# A nanobody against a RES family NAD+ phosphorylase

An arginine on one of the target's helices marked this site, offering both a positive charge and a long stalk to pack against. Nearby lay aromatic rings, valines and several acidic side chains. The target was a RES family NAD+ phosphorylase from Pseudomonadota, and the binder was a 113-residue nanobody.

Target sequence: MDKRPPCKPTARAPWAYGVPNASVVMAAFLHASPGGLRFSDPSLGAWYGSTHPNTALLEVANGLRKEIALSALTQKSETYRQYRADLNGDYVDIFGAHPEYHDPDDASYPVAQAFGRRVRDEGTRAGIRYESVRHAGHENWVCFRPSLIQNVTQAKHFRIEVPRTGRVVVRQPS

Starting nanobody: EVQLVESGGGVVQPGGSLRLSCVASRITVSNDNMAWYRQTPGNQRDWLATIAPDGRTSYADSVKGRFTVSRDNAKNTVYLQMNSLRPEDTALYYCRDGWDDYWGQGTLVTVSS

All structures and outcomes here were computed, with the predicted interface as the basis for judgment, and none was measured. Residues are numbered sequentially along each chain, without an antibody numbering scheme. Each step altered the baseline, meaning the best design up to that point.

## The helical face around the target's R118

Step 1 made the substitutions N33T/A52G/W99I. In the starting binder, N33 of CDR1 hydrogen-bonded to the target's Y101 and the backbone of its V111. A52 of CDR2 rested on V111, and W99 of CDR3 lay against the target's F115, R118, V119 and E122.

With these introduced, the predicted verdict was a large impairment, and the binder could not be placed reliably. All three side chains had become smaller, so lost packing and lost hydrogen bonds were both plausible causes.

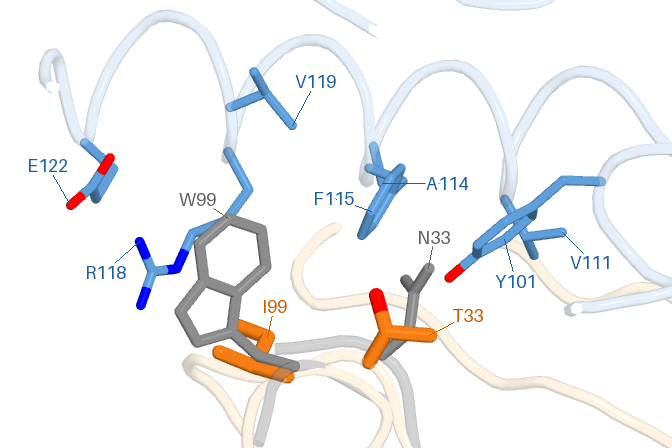
W99I and N33T near the target's Y101, V111, F115 and R118, with old side chains gray, new ones orange and target residues blue. Dashes in these pictures mark polar contacts in a single prediction; only those that persist from model to model count as bonds in the text.

Step 2, N33I/W99D, again replaced the binder's hydrogen-bonding asparagine and the tryptophan on the helix. Binding was expected to fall far below the baseline, and no dependable pose emerged. Isoleucine has no side-chain hydrogen-bonding group, while aspartate would bring a charge to a partly greasy patch beside the target's E122. Either could have been responsible.

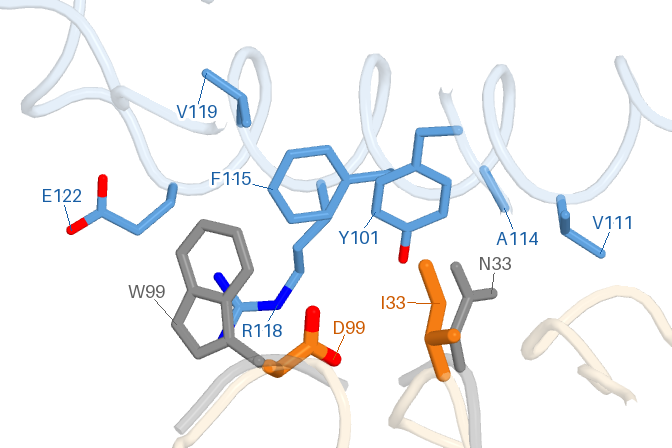
W99D and N33I with the target's Y101, V111, F115, R118 and E122.

Step 3 tried A52S/P53N in CDR2, where A52 packed against the target's V111 and P53 only grazed its A114. The pair had essentially no effect on predicted binding, so the baseline stayed. S52 and N53 kept the same contacts, although the pose shifted and the binder's T50 gained a hydrogen bond to the target's E100. This edge apparently had room for these modest polar side chains.

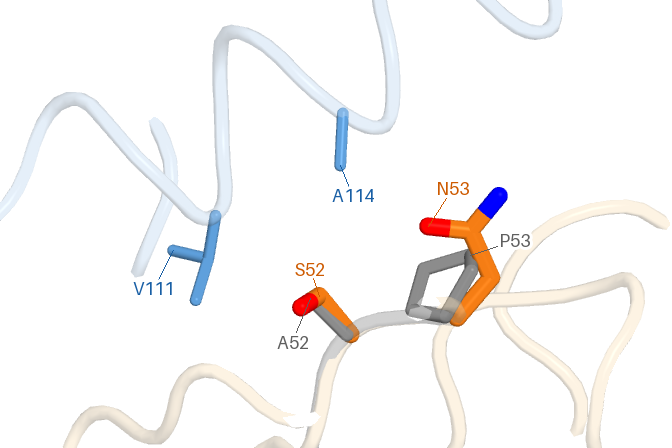
A52S and P53N beside the target's V111 and A114.

Step 4 combined N33H/R96T/W99F. Besides the two hydrogen bonds of N33 and the packing of W99, it involved the binder's R96, which brushed the target's H98. The computed verdict was a severe impairment, with no trustworthy pose. A histidine ring may have been unable to mimic the asparagine amide, but this variant alone could not separate the three substitutions.

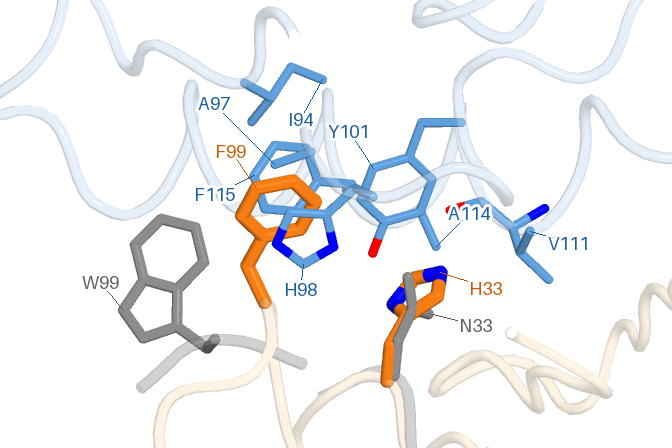
W99F and N33H among the target's H98, Y101, V111, A114 and F115.

Step 5 made R96L/W99F, replacing the arginine at the fringe of the target's H98 and the tryptophan on its helix. Binding was expected to increase, and both substitutions entered the baseline.

L96 still hardly reached H98. F99 covered the same four target residues as tryptophan had, and its backbone hydrogen-bonded to the target's R4. The binder also gained hydrogen bonds from T50 to the target's E100 and from D101 to its H98. A smaller ring may have let CDR3 settle better, though R96L could equally have contributed. Since phenylalanine was accepted here, the failure in step 4 probably involved N33H or R96T.

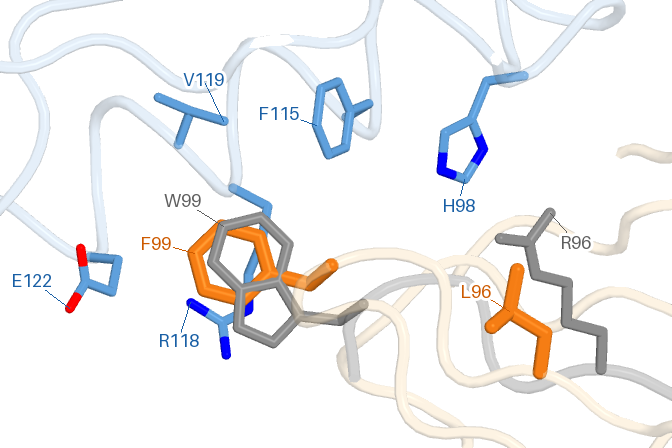
W99F and R96L with the target's H98, F115, R118, V119 and E122.

## The CDR2 edge and the CDR3 loop

Step 6 introduced P53D/R56L/T57I. The binder's R56 packed on the target's P110, while P53 and T57 made glancing contact with A114 and V111. The combination greatly weakened predicted binding and left the pose uncertain. Losing the long arginine against the proline ring may have mattered, as might a new charge at position 53. The loss of P53 itself was an incomplete explanation, because asparagine had been tolerated there.

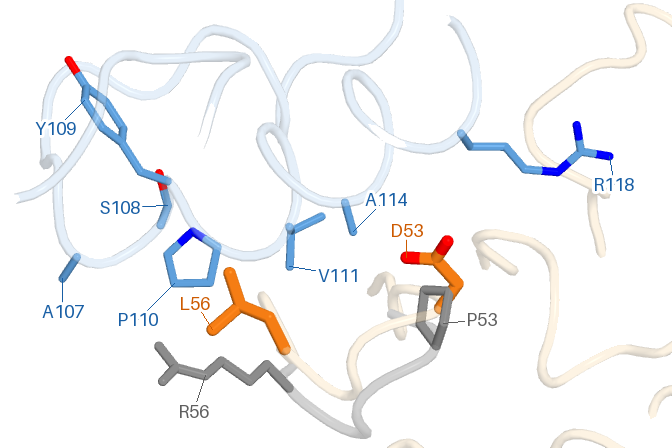
R56L and P53D near the target's P110, V111, A114 and R118.

Step 7 paired P53A/D101L. The binder's P53 lay at the margin of the target's A114, and its D101 hydrogen-bonded to the target's H98. Once these were introduced, the prediction was a large impairment, without a credible pose. Leucine could not keep that hydrogen bond, which made D101L a reasonable suspect, although it was never tested alone.

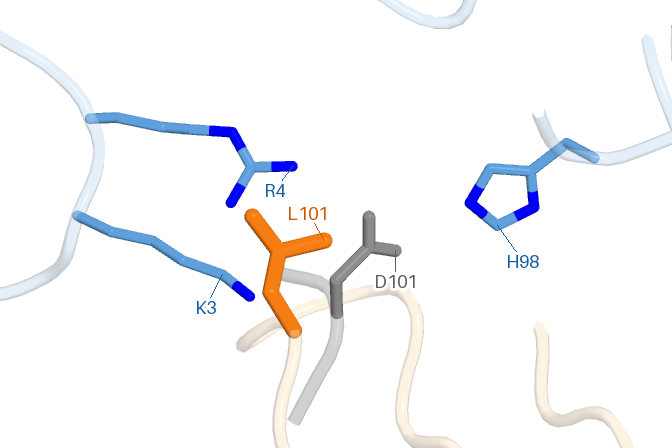
D101L beside the target's K3, R4 and H98.

Step 8 made G98L/F99H in CDR3. The binder's G98 sat just within reach of the target's H98, Y101 and F115, and F99 had its helix packing and backbone bond to R4. Binding was expected to drop steeply, and the complex could not be modelled with confidence. Leucine may have crowded a space suited to glycine, or the more polar histidine may have fitted the helix poorly.

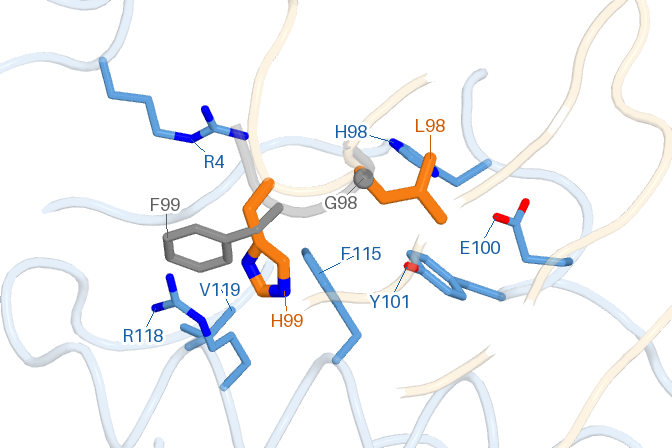
F99H and G98L with the target's H98, Y101, F115, R118 and V119.

Step 9 tried S58I/F99E/D101E. In the baseline, S58 touched the target's V111, F99 covered the patch from F115 to E122, and D101 bonded to H98. These substitutions weakened predicted binding, though less drastically, and the baseline was kept.

The binder took a shifted pose, with I58 against the target's E100, S108 and V111. The binder's E99 packed on the target's M1, Y101 and F115 and hydrogen-bonded to Y101, but came close to the like charge of E100. The binder's E101 lay against K3 and no longer bonded to H98. N33, A52 and P53 gained packing, yet N33 lost its bond to the target's Y101 and T50 its bond to E100. The new contacts probably failed to offset the repulsion and the broken bonds.

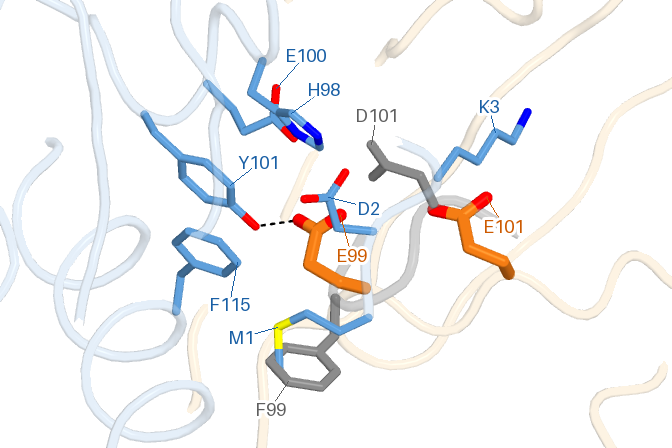
F99E and D101E among the target's M1, K3, H98, E100, Y101 and F115.

## CDR1 and the surface near the target's E100

Step 10 made T28S/V29I at two CDR1 positions that had no consistent contact with the target. The predicted verdict was an improvement, and the pair was carried forward.

Neither new residue made steady contact either. The binder's T50 and A52 even lost their packing on the target's V111, and F99 lost its backbone bond to R4. The contacts did not explain the gain, and an effect on the shape of CDR1 remained a guess.

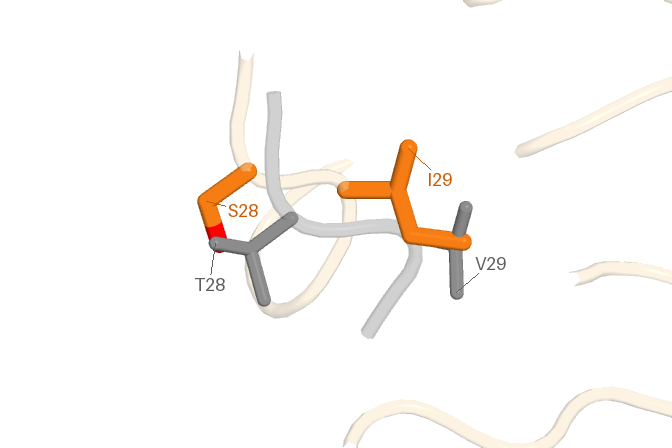
T28S and V29I, with no target residue close enough to be drawn.

Step 11 combined T50V/F99A/Y102W. The binder's T50 packed on and hydrogen-bonded to the target's E100, F99 now lay against R118, V119 and E122, and Y102 skimmed M1. Binding was expected to decrease sharply, and no reliable pose was found. Valine resembles threonine in shape but lacks its hydroxyl, and alanine has no ring to cover the helix. Both losses could have contributed, as could the added bulk at 102.

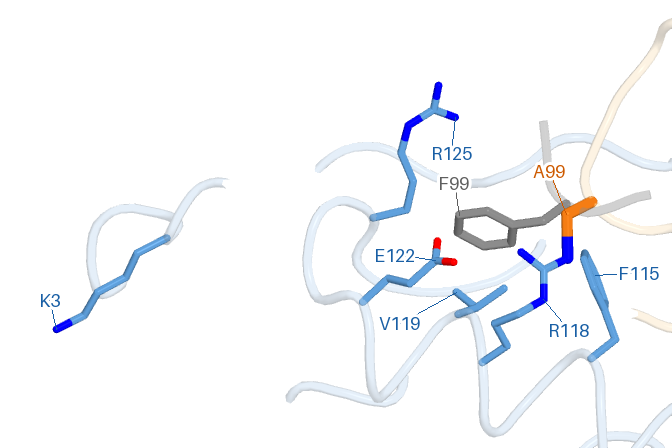
F99A facing the target's F115, R118, V119 and E122.

Step 12, N33S/T50E, replaced two hydrogen-bonding residues of the binder: N33, paired with the target's Y101 and V111, and T50, paired with its E100. This markedly weakened predicted binding and left the placement unresolved. Serine was probably too short to bridge both partners, and glutamate would have faced another negative charge.

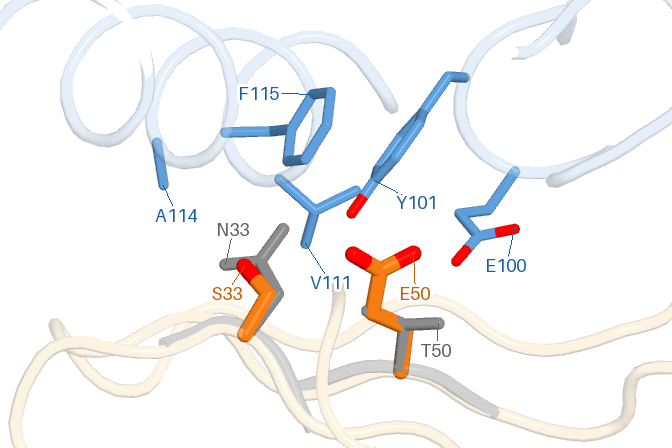
T50E and N33S with the target's E100, Y101 and V111.

Step 13 made T50E/F99K/Y102L, changing the binder's contact with the target's E100, its ring against R118, V119 and E122, and its light touch on M1. The computed verdict was a heavy impairment, again without a dependable pose. The same acidic repulsion may have been at work, and lysine could have been repelled by R118 despite the nearby E122. Both T50E variants fared badly, but neither isolated that substitution.

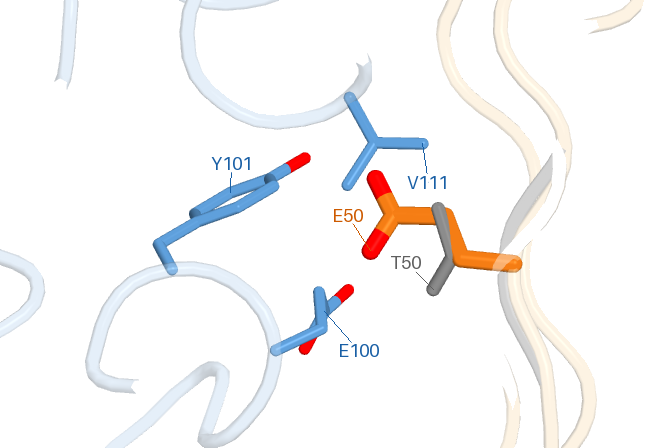
T50E beside the target's E100, Y101 and V111.

## The rim of the site

Step 14 tried P53L/R56K, where the binder's P53 grazed the target's A114 and R56 rested on its P110. Binding was expected to fall well below the baseline, and the pose was unreliable. Lysine preserved the charge, so the flat guanidinium of arginine may have been what suited P110. Alternatively, leucine may have disturbed the CDR2 turn.

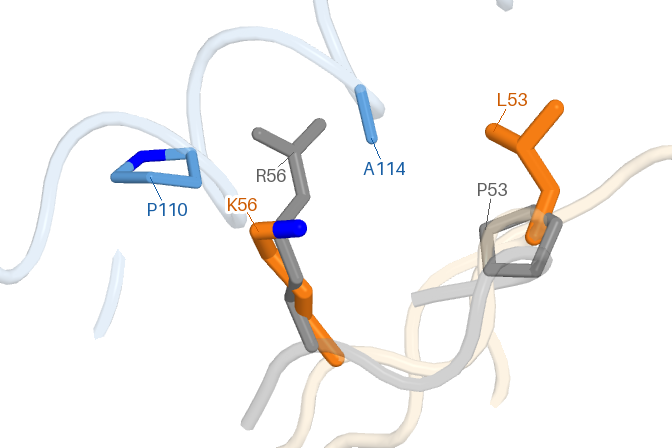
R56K and P53L near the target's P110 and A114.

Step 15 introduced N31V/S58Y/D100N. The binder's N31 scarcely met the target's R118, S58 packed only on V111, and the binder's D100 formed a salt bridge with the target's R125. The combination improved predicted binding and became the baseline.

V31 packed against R118, while Y58 spread over the target's D103, A107, S108 and V111 and hydrogen-bonded to D103. The binder's T50 regained its packing on V111. N100 gave up the salt bridge and only brushed the target's K3. The broader coverage probably outweighed that loss, although no single substitution could be credited.

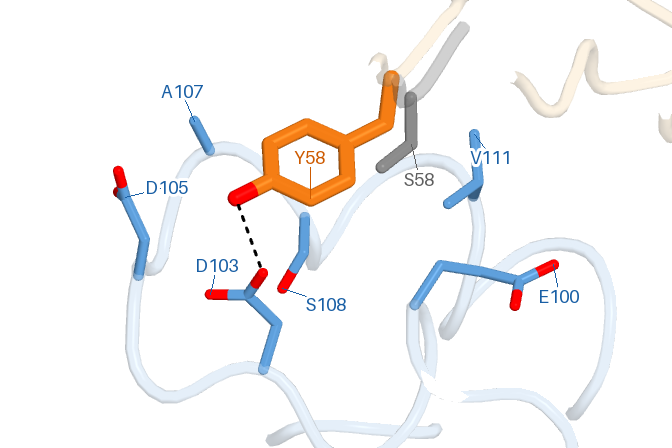
S58Y with the target's D103, A107, S108 and V111.

## The whole interface

The best design overall came from step 15 and carried T28S/V29I/N31V/S58Y/R96L/W99F/D100N. It was predicted to bind far better than the start, with a confidently modelled interface.

Final nanobody: EVQLVESGGGVVQPGGSLRLSCVASRISISVDNMAWYRQTPGNQRDWLATIAPDGRTYYADSVKGRFTVSRDNAKNTVYLQMNSLRPEDTALYYCLDGFNDYWGQGTLVTVSS

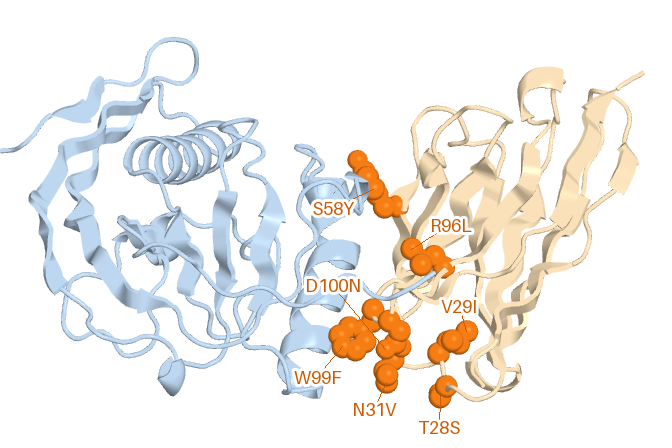
The final complex, with the target pale blue, the binder pale orange and side chains that differ from the start as orange spheres.

The predictions favored a binder that covered the target's helical face. Phenylalanine at binder position 99 lay on R118, V119 and E122, while V31 packed against R118 and D32 paired with its charge. Across the site, the favored design had a large aromatic with a hydroxyl at 58 to reach the target's D103, arginine at 56 on P110, and framework W47 on the target's P99 and E100.

They also favored keeping three short polar side chains on the binder: N33 for the target's Y101 and V111 backbone, T50 for its E100, and D101 for its H98. Every variant that replaced one of these was predicted to bind worse, though always alongside other substitutions. With the same caveat, the predictions argued against acids near the target's E100, bulk at binder position 98, and small, aliphatic or polar replacements for the ring at binder position 99.